# Recognition of an Actinomycetota antitoxin by a helical minibinder

A methionine stands out among the charged residues of a helix near the end of the target, an antitoxin from Actinomycetota. The starting design, a 66-residue minibinder with three helices, gathers aromatic and aliphatic side chains around it. All structures and outcomes here are computed predictions, untested by experiment.

Target sequence: MTTLPLADAKAHLSKLVARVSGQHERVYVTVHGKPSAVLLATEDLESLEETIEILADADAMRRLHASEAELAHGEAESRDELDAAMARRRSQQR

Starting binder: QSKLATYLLVIGVQRAKKSNIKDPDKVFDYIYGVLDEVEELIGEEALIPKSASKRFLKVYDEALAN

Folding the sequences together gives this model.
Amino acid sequence: MTTLPLADAKAHLSKLVARVSGQHERVYVTVHGKPSAVLLATEDLESLEETIEILADADAMRRLHASEAELAHGEAESRDELDAAMARRRSQQR
Amino acid sequence: QSKLATYLLVIGVQRAKKSNIKDPDKVFDYIYGVLDEVEELIGEEALIPKSASKRFLKVYDEALAN
């Protein structure tokens, strides 16, 4: 966990933004020694929000667990098999 | 195949269904974009759970019928 006082974060903001975005690092900013804000990559925030949506969706969680069980039992298809199935569907269209 | 790869496939199906894309070419591109991303992550061909494959195909069928 990386923690910086506000003055240090202000002085090096551009470098911190590049570091946070490029390395997916979270930087906590303190004011008088109290953590008051955090810098994180926008991509990391979007990922977290998506994970929350999935976890809040009981049907999606059930499908994830079923999919894991399918893979454990060898119930899987290759990319080529999916491609063939899609090609058959296209050929049935005019 | 890792749990992360499986998770990304399931999320990909969920997003495809929720996106309500009507253009079958765009649905096709989206599905293969998900597969490309997963295969790049794991460094090998992805194994697609049969239920995920069926759901991808259902989204594709709905777009074709539009």
């Amino acid at each position: 966990m990386t923690t910086l006082p506000l003055a240090d974060a202000k002085a090096h903001l551009s470098k911190l933004v590049a570091r946070v975005s490029g390395q997916h690092e979270r930087v906590y900013v303190t004011v008088h020694g109290k953590p008051s804000a955090v810098l994180l990559a926008t991509e990391d925030l979007e990922s977290l929000e998506e994970t929350i949506e999935i976890l809040a969706d009981a049907d999606a969680m059930r499908r994830l667990h079923a999919s894991e069980a399918e893979l454990a039992h060898g119930e899987a298809e290759s990319r080529d098999e999916l491609d063939a199935a899609m090609a058959r569907r296209r050929s049935q269209q005019r | 195949q890792s749990k992360l790869a499986t998770y990304l496939l399931v999320i990909g199906v969920q997003r495809a269904k929720k996106s309500n894309i009507k253009d079958p070419d765009k649905v096709f591109d989206y599905i293969y974009g998900v597969l490309d991303e997963v295969e790049e992550l794991i460094g090998e061909e992805a194994l697609i759970p049969k239920s995920a494959s069926k759901r991808f195909l259902k989204v594709y069928d709905e777009a074709l019928a539009n």

That methionine, target Met86, meets binder helices 2 and 3. Binder helix 1 lies along target Arg63 and Leu64, while binder residues 48 and 50 pair backbone to backbone with the target loop at Glu77 and Glu75. Each mutant is made from the parent, meaning the best binder so far.

## p.Gln14Met and p.Lys17Tyr

In binder helix 1, Gln14 hydrogen-bonds to target Asp57 and Arg63, and Lys17 holds its positive charge near that arginine. The mutant is predicted to keep the parent's affinity. Met14 rests against target Ala60 and Arg63, while Tyr17 finds no lasting partner. Relief of repulsion may offset the lost hydrogen bonds. Neither edit is kept.

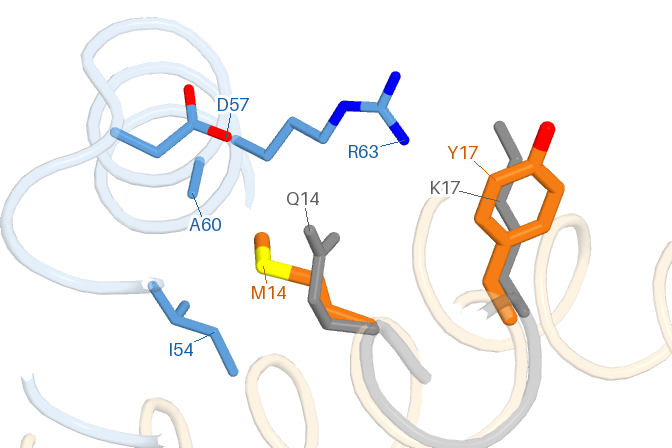
The p.Gln14Met and p.Lys17Tyr edits, with old side chains in gray, new ones in orange and target Ile54, Asp57, Ala60 and Arg63 in blue. Only one of the repeated predictions is pictured each time, with dashes for its possible hydrogen bonds; some don't hold up in repeat predictions, and the text doesn't count them.

## p.Lys50Ser

Binder Lys50 opens helix 3, bonding through its backbone to target Glu70 and Glu75 and touching Glu75 and Ala76. The serine mutant is a comparable hit in the prediction and is set aside. Ser50 preserves both backbone bonds and trades the Ala76 contact for another bond to the Glu75 backbone. The main chain probably does most of the work here.

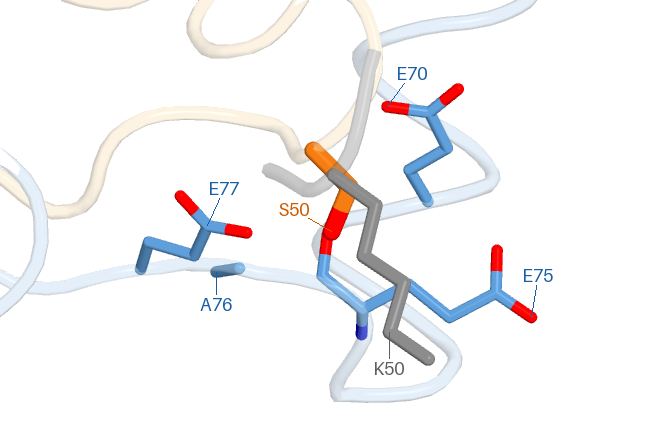
The p.Lys50Ser edit beside target Glu70, Glu75, Ala76 and Glu77.

## p.Asp36Leu and p.Phe56Tyr

Binder Asp36, in helix 2, forms a salt bridge with target Arg79, and Phe56, in helix 3, grazes target Leu82. Against the parent, the mutant ties on computed affinity. Leu36 lies against Arg79 and Tyr56 against Leu82, while binder Tyr32 loses its hold on target Asp83 and Met86. The new packing may balance these losses. The parent stays.

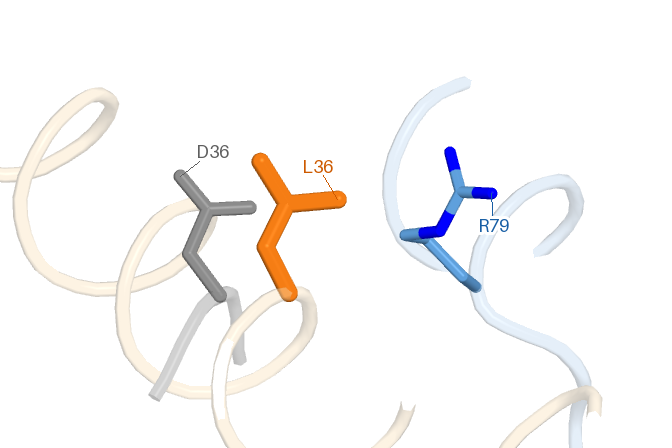
The p.Asp36Leu edit beside target Arg79.

## p.Ser53Tyr and p.Leu57Glu

In binder helix 3, Ser53 hydrogen-bonds to target Glu77, and Leu57 nestles among target Leu82, Ala85, Met86 and Arg89. The modelled complex is about as tight as the parent's, so both edits are dropped. Tyr53 spreads over target Glu77, Glu81 and Leu82, and Glu57 pairs with Arg89. The ring and salt bridge plausibly compensate for the leucine's nonpolar contacts.

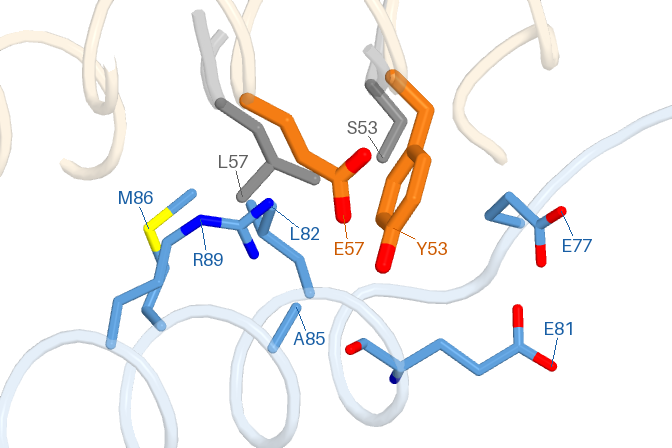
The p.Ser53Tyr and p.Leu57Glu edits with target Glu77, Glu81, Leu82, Met86 and Arg89.

## p.Gln14Phe

Binder Gln14, the hydrogen-bonding partner of target Asp57 and Arg63, now changes alone. With this edit, the binder is expected to hold the target much as the parent does. Phe14 covers target Ile54, Asp57 and Ala60, suggesting that packing can substitute for polar bonds here. The edit is not retained.

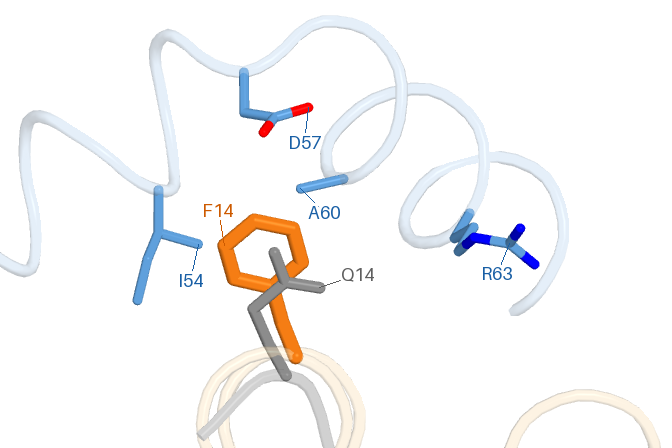
The p.Gln14Phe edit among target Ile54, Asp57, Ala60 and Arg63.

## p.Ile48Tyr and p.Ser53Val

Binder Ile48, in the loop before helix 3, touches target Leu82 and pairs with the backbone of target Glu77, a residue also bonded by binder Ser53. Predicted affinity stays near that of the parent, which remains in place. Tyr48 keeps the backbone bond but leans on target Ser78 and Arg79, and Val53 touches Glu77. Binder Leu35 now reaches Leu82, perhaps standing in for the isoleucine.

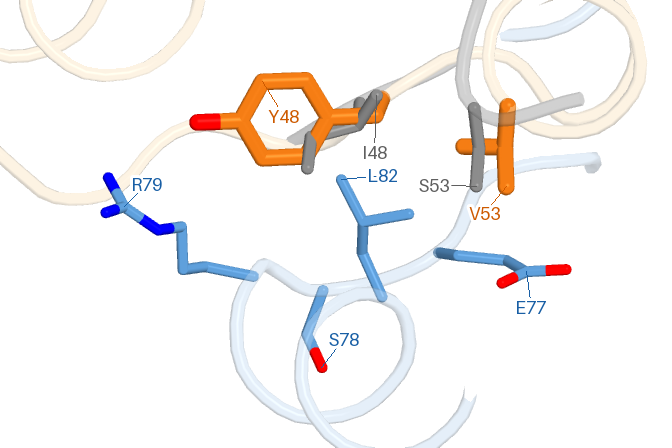
The p.Ile48Tyr and p.Ser53Val edits with target Glu77, Ser78, Arg79 and Leu82.

## p.Phe28Gln and p.Ala52Glu

Binder Phe28, in helix 2, lies against target Met86, while Ala52, in helix 3, has no consistent partner. This mutant is a stronger predicted hit and becomes the parent. Gln28 still touches Met86 and adds a hydrogen bond to target Arg90, and Glu52 forms a salt bridge with target Arg63. An acid plausibly suits an arginine that otherwise faces binder Arg55, although the two edits' contributions cannot be separated.

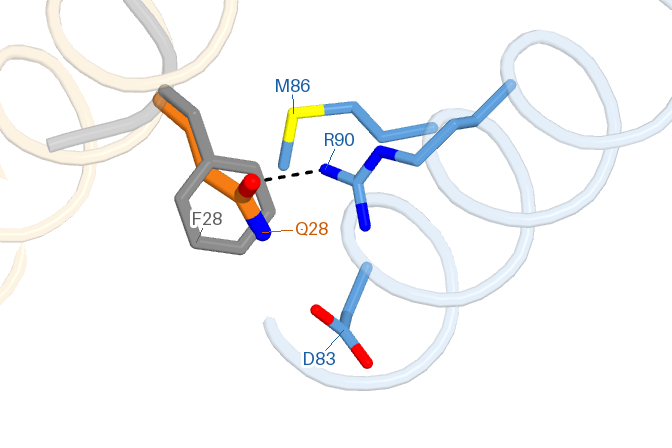
The p.Phe28Gln edit beside target Asp83, Met86 and Arg90.

## p.Thr6Tyr and p.Ile48Asn

Binder Thr6, in helix 1, touches target Leu64 and Leu71, and binder Ile48 holds target Glu77 and Leu82. Against the parent, the mutant loses heavily on predicted affinity and is discarded. Its placement on the target is too uncertain for contacts to be read. Tyrosine might crowd the leucines, or asparagine might deprive the loop of nonpolar support, but both ideas are conjecture.

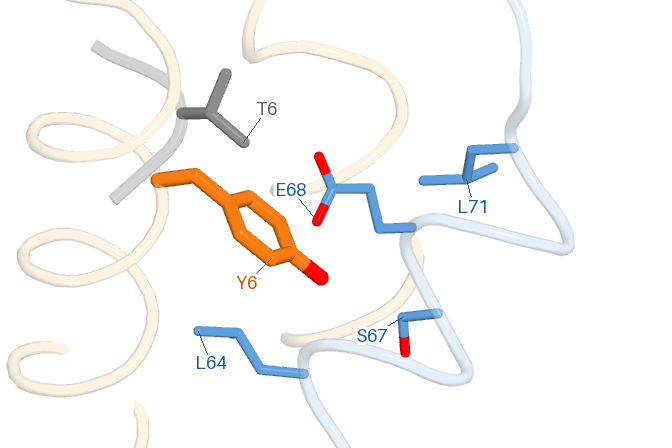
The p.Thr6Tyr edit with target Leu64, Ser67, Glu68 and Leu71.

## p.Pro49Val and p.Ala65Gln

Binder loop residue Pro49 fits against target Ser67, Glu70 and Leu71, whereas Ala65, late in helix 3, makes no regular contact. The modelled complex is far less tight than the parent's, and the edits are dropped. Val49 misses Leu71, binder Lys50 loses its backbone bond to Glu70, and Gln65 remains unengaged. Proline's rigid ring probably shapes this turn, though an effect of Gln65 is not excluded.

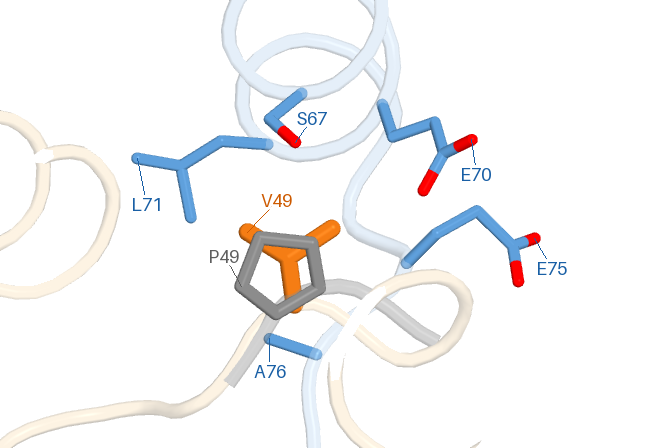
The p.Pro49Val edit with target Ser67, Glu70, Leu71, Glu75 and Ala76.

## p.Lys3Tyr

Binder Lys3, early in helix 1, rests on target Glu68. With tyrosine here, computed binding is much like the parent's. Tyr3 lies against target Leu64, while binder Thr6 takes up Glu68 with a hydrogen bond, apparently an even exchange. The parent stays.

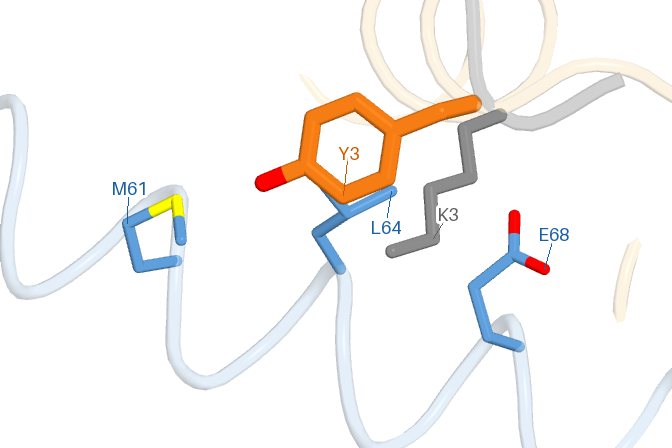
The p.Lys3Tyr edit near target Met61, Leu64 and Glu68.

## p.Tyr60Gln and p.Leu64Tyr

In helix 3, binder Tyr60 touches target Met86 and Arg89 and hydrogen-bonds to Arg90, and the binder's own Leu64 meets both arginines. The mutant is predicted to lose affinity and is not kept. Gln60 retains only Met86, while Tyr64 lies against target Arg90 and Gln93. Neither reaches Arg89, and that loss, with the missing hydrogen bond, may explain the decline, though either edit could be responsible.

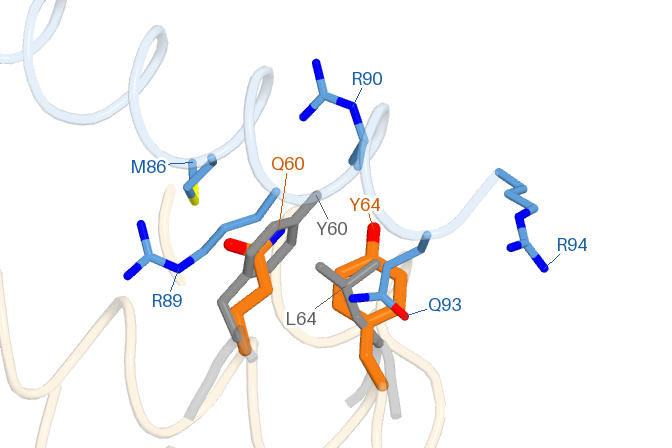
The p.Tyr60Gln and p.Leu64Tyr edits with target Met86, Arg89, Arg90 and Gln93.

## p.Lys17Glu

In the current parent, binder Lys17 has no stable partner on the target. The glutamate mutant is a stronger hit in the prediction and is carried forward. Glu17 forms a salt bridge with target Arg63, and binder Gln14 moves its hydrogen bond from Arg63 to target Asp59. Better charge complementarity is the likely reason, since binder Glu17 and Glu52 now share the arginine.

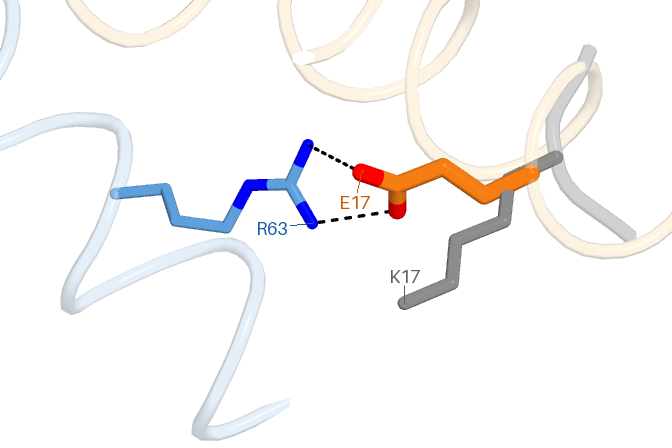
The p.Lys17Glu edit beside target Arg63.

## p.Glu17Ile

Binder Glu17, paired with target Arg63, gives way to a branched nonpolar residue. Against the parent, the mutant loses by a wide margin on computed affinity, so glutamate stays. Ile17 does not engage the target, and binder Gln14 returns from target Asp59 to Arg63. The reversal suggests that the acid itself matters, beyond mere removal of the earlier lysine.

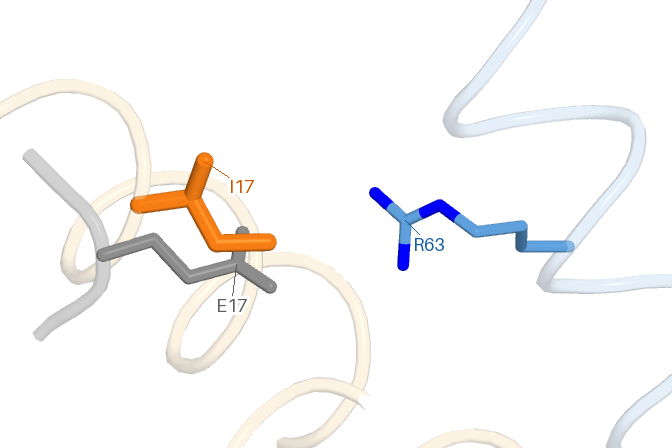
The p.Glu17Ile edit beside target Arg63.

## p.Ala46Gln and p.Glu52Trp

Binder loop residue Ala46 skims target Glu77, Ser78 and Arg79, and binder Glu52 pairs with target Arg63. The modelled complex is much looser than the parent's and is set aside. Gln46 only brushes target Leu71, and Trp52 scarcely reaches target Leu82. Loss of the salt bridge, with little packing in return, is the likeliest cause, although the edits are not tested apart.

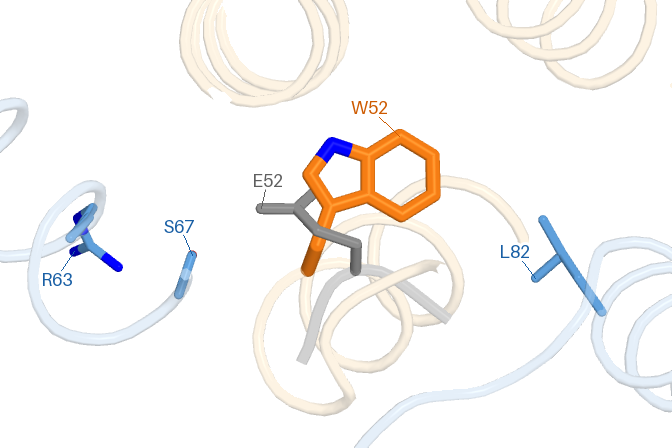
The p.Glu52Trp edit with target Arg63, Ser67 and Leu82.

## p.Pro24Asp and p.Leu47Tyr

Binder Pro24, in helix 2, just reaches target Arg90, and binder loop residue Leu47 grazes target Leu71, Ala76 and Glu77. With these edits, expected binding resembles the parent's, and neither is kept. Asp24 stays at the fringe of Arg90, while Tyr47 settles on target Ser78. Both positions seem too peripheral for these changes to matter much.

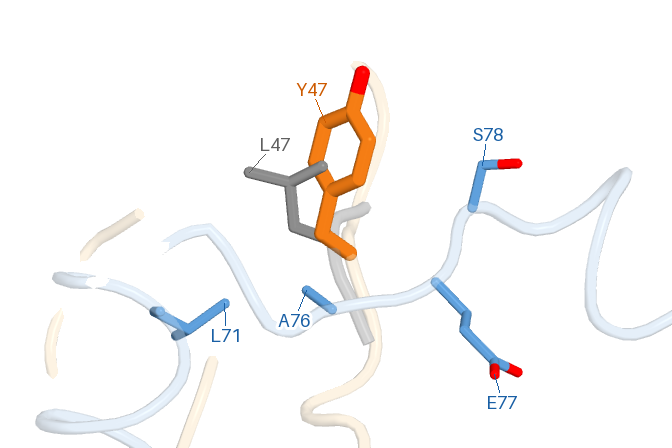
The p.Leu47Tyr edit with target Leu71, Ala76, Glu77 and Ser78.

## p.Ser51Asn

Binder Ser51, in helix 3, bonds to target Glu70 through both backbone and side chain. The mutant is predicted to retain the affinity of the parent, which stays. Asn51 reproduces both bonds and adds some packing against Glu70, so either small hydrogen-bond donor appears to serve.

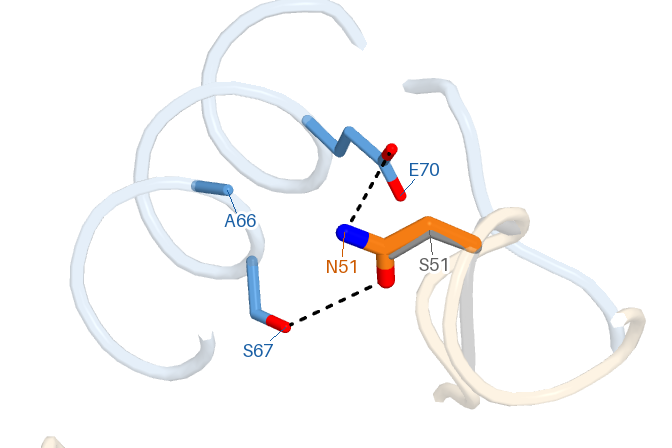
The p.Ser51Asn edit near target Ala66, Ser67 and Glu70.

## p.Gln28Tyr and p.Glu52Asp

Binder Gln28 rests on target Met86, and binder Glu52 pairs with target Arg63. This mutant is a weaker predicted hit and is dropped. Tyr28 keeps Met86 and bonds to target Asp83, while Asp52 bonds to target Ser67 in place of Arg63. Aspartate, one methylene shorter, probably cannot span the gap to the arginine, though Tyr28 may also contribute.

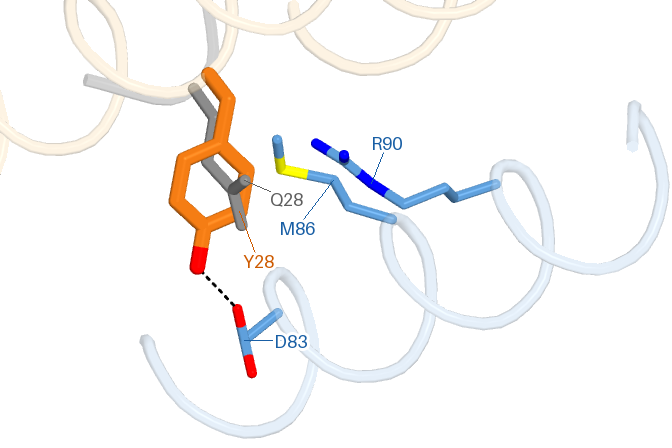
The p.Gln28Tyr edit beside target Asp83, Met86 and Arg90.

## The best design: p.Lys17Glu, p.Phe28Gln and p.Ala52Glu

The best design carries these three edits. It ranks far above the start in the predictions, and its interface is modelled with confidence.

Final binder: QSKLATYLLVIGVQRAEKSNIKDPDKVQDYIYGVLDEVEELIGEEALIPKSESKRFLKVYDEALAN

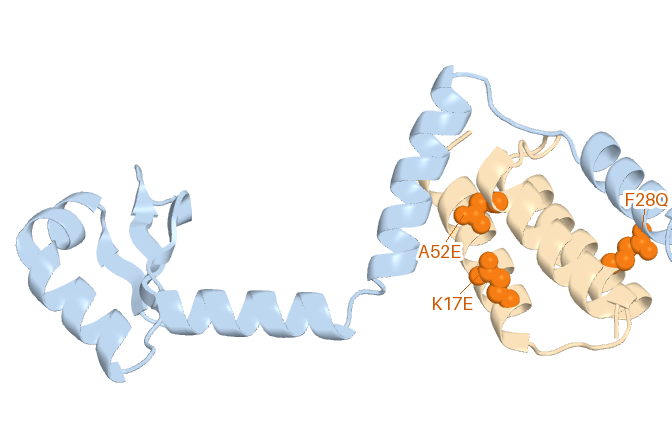
The whole final complex, with the target pale blue, the binder pale orange and the side chains from p.Lys17Glu, p.Phe28Gln and p.Ala52Glu as orange spheres.

## What this target wants from a binder

The predictions favor acids long enough to reach target Arg63. Single edits support glutamate at binder position 17, and paired edits consistently point to glutamate at 52.

They also favor an intact turn at binder positions 48 to 51, whose backbone holds target Glu70, Glu75 and Glu77. It fares best with a bulky residue at 48, proline at 49 and a small donor at 51. Around target Met86, Arg89 and Arg90, the favored binder presents Gln28, Tyr60 and Leu64. Binder positions 3, 14, 24, 36, 47, 50, 53, 56 and 57 tolerate the replacements tried, some only in pairs, without predicted gain.

The changes to avoid are those that break a salt bridge to target Arg63, disturb the binder's turn or pull helix 3 side chains away from target Arg89. Tyrosine at binder position 6 combined with asparagine at 48 is also strongly disfavored.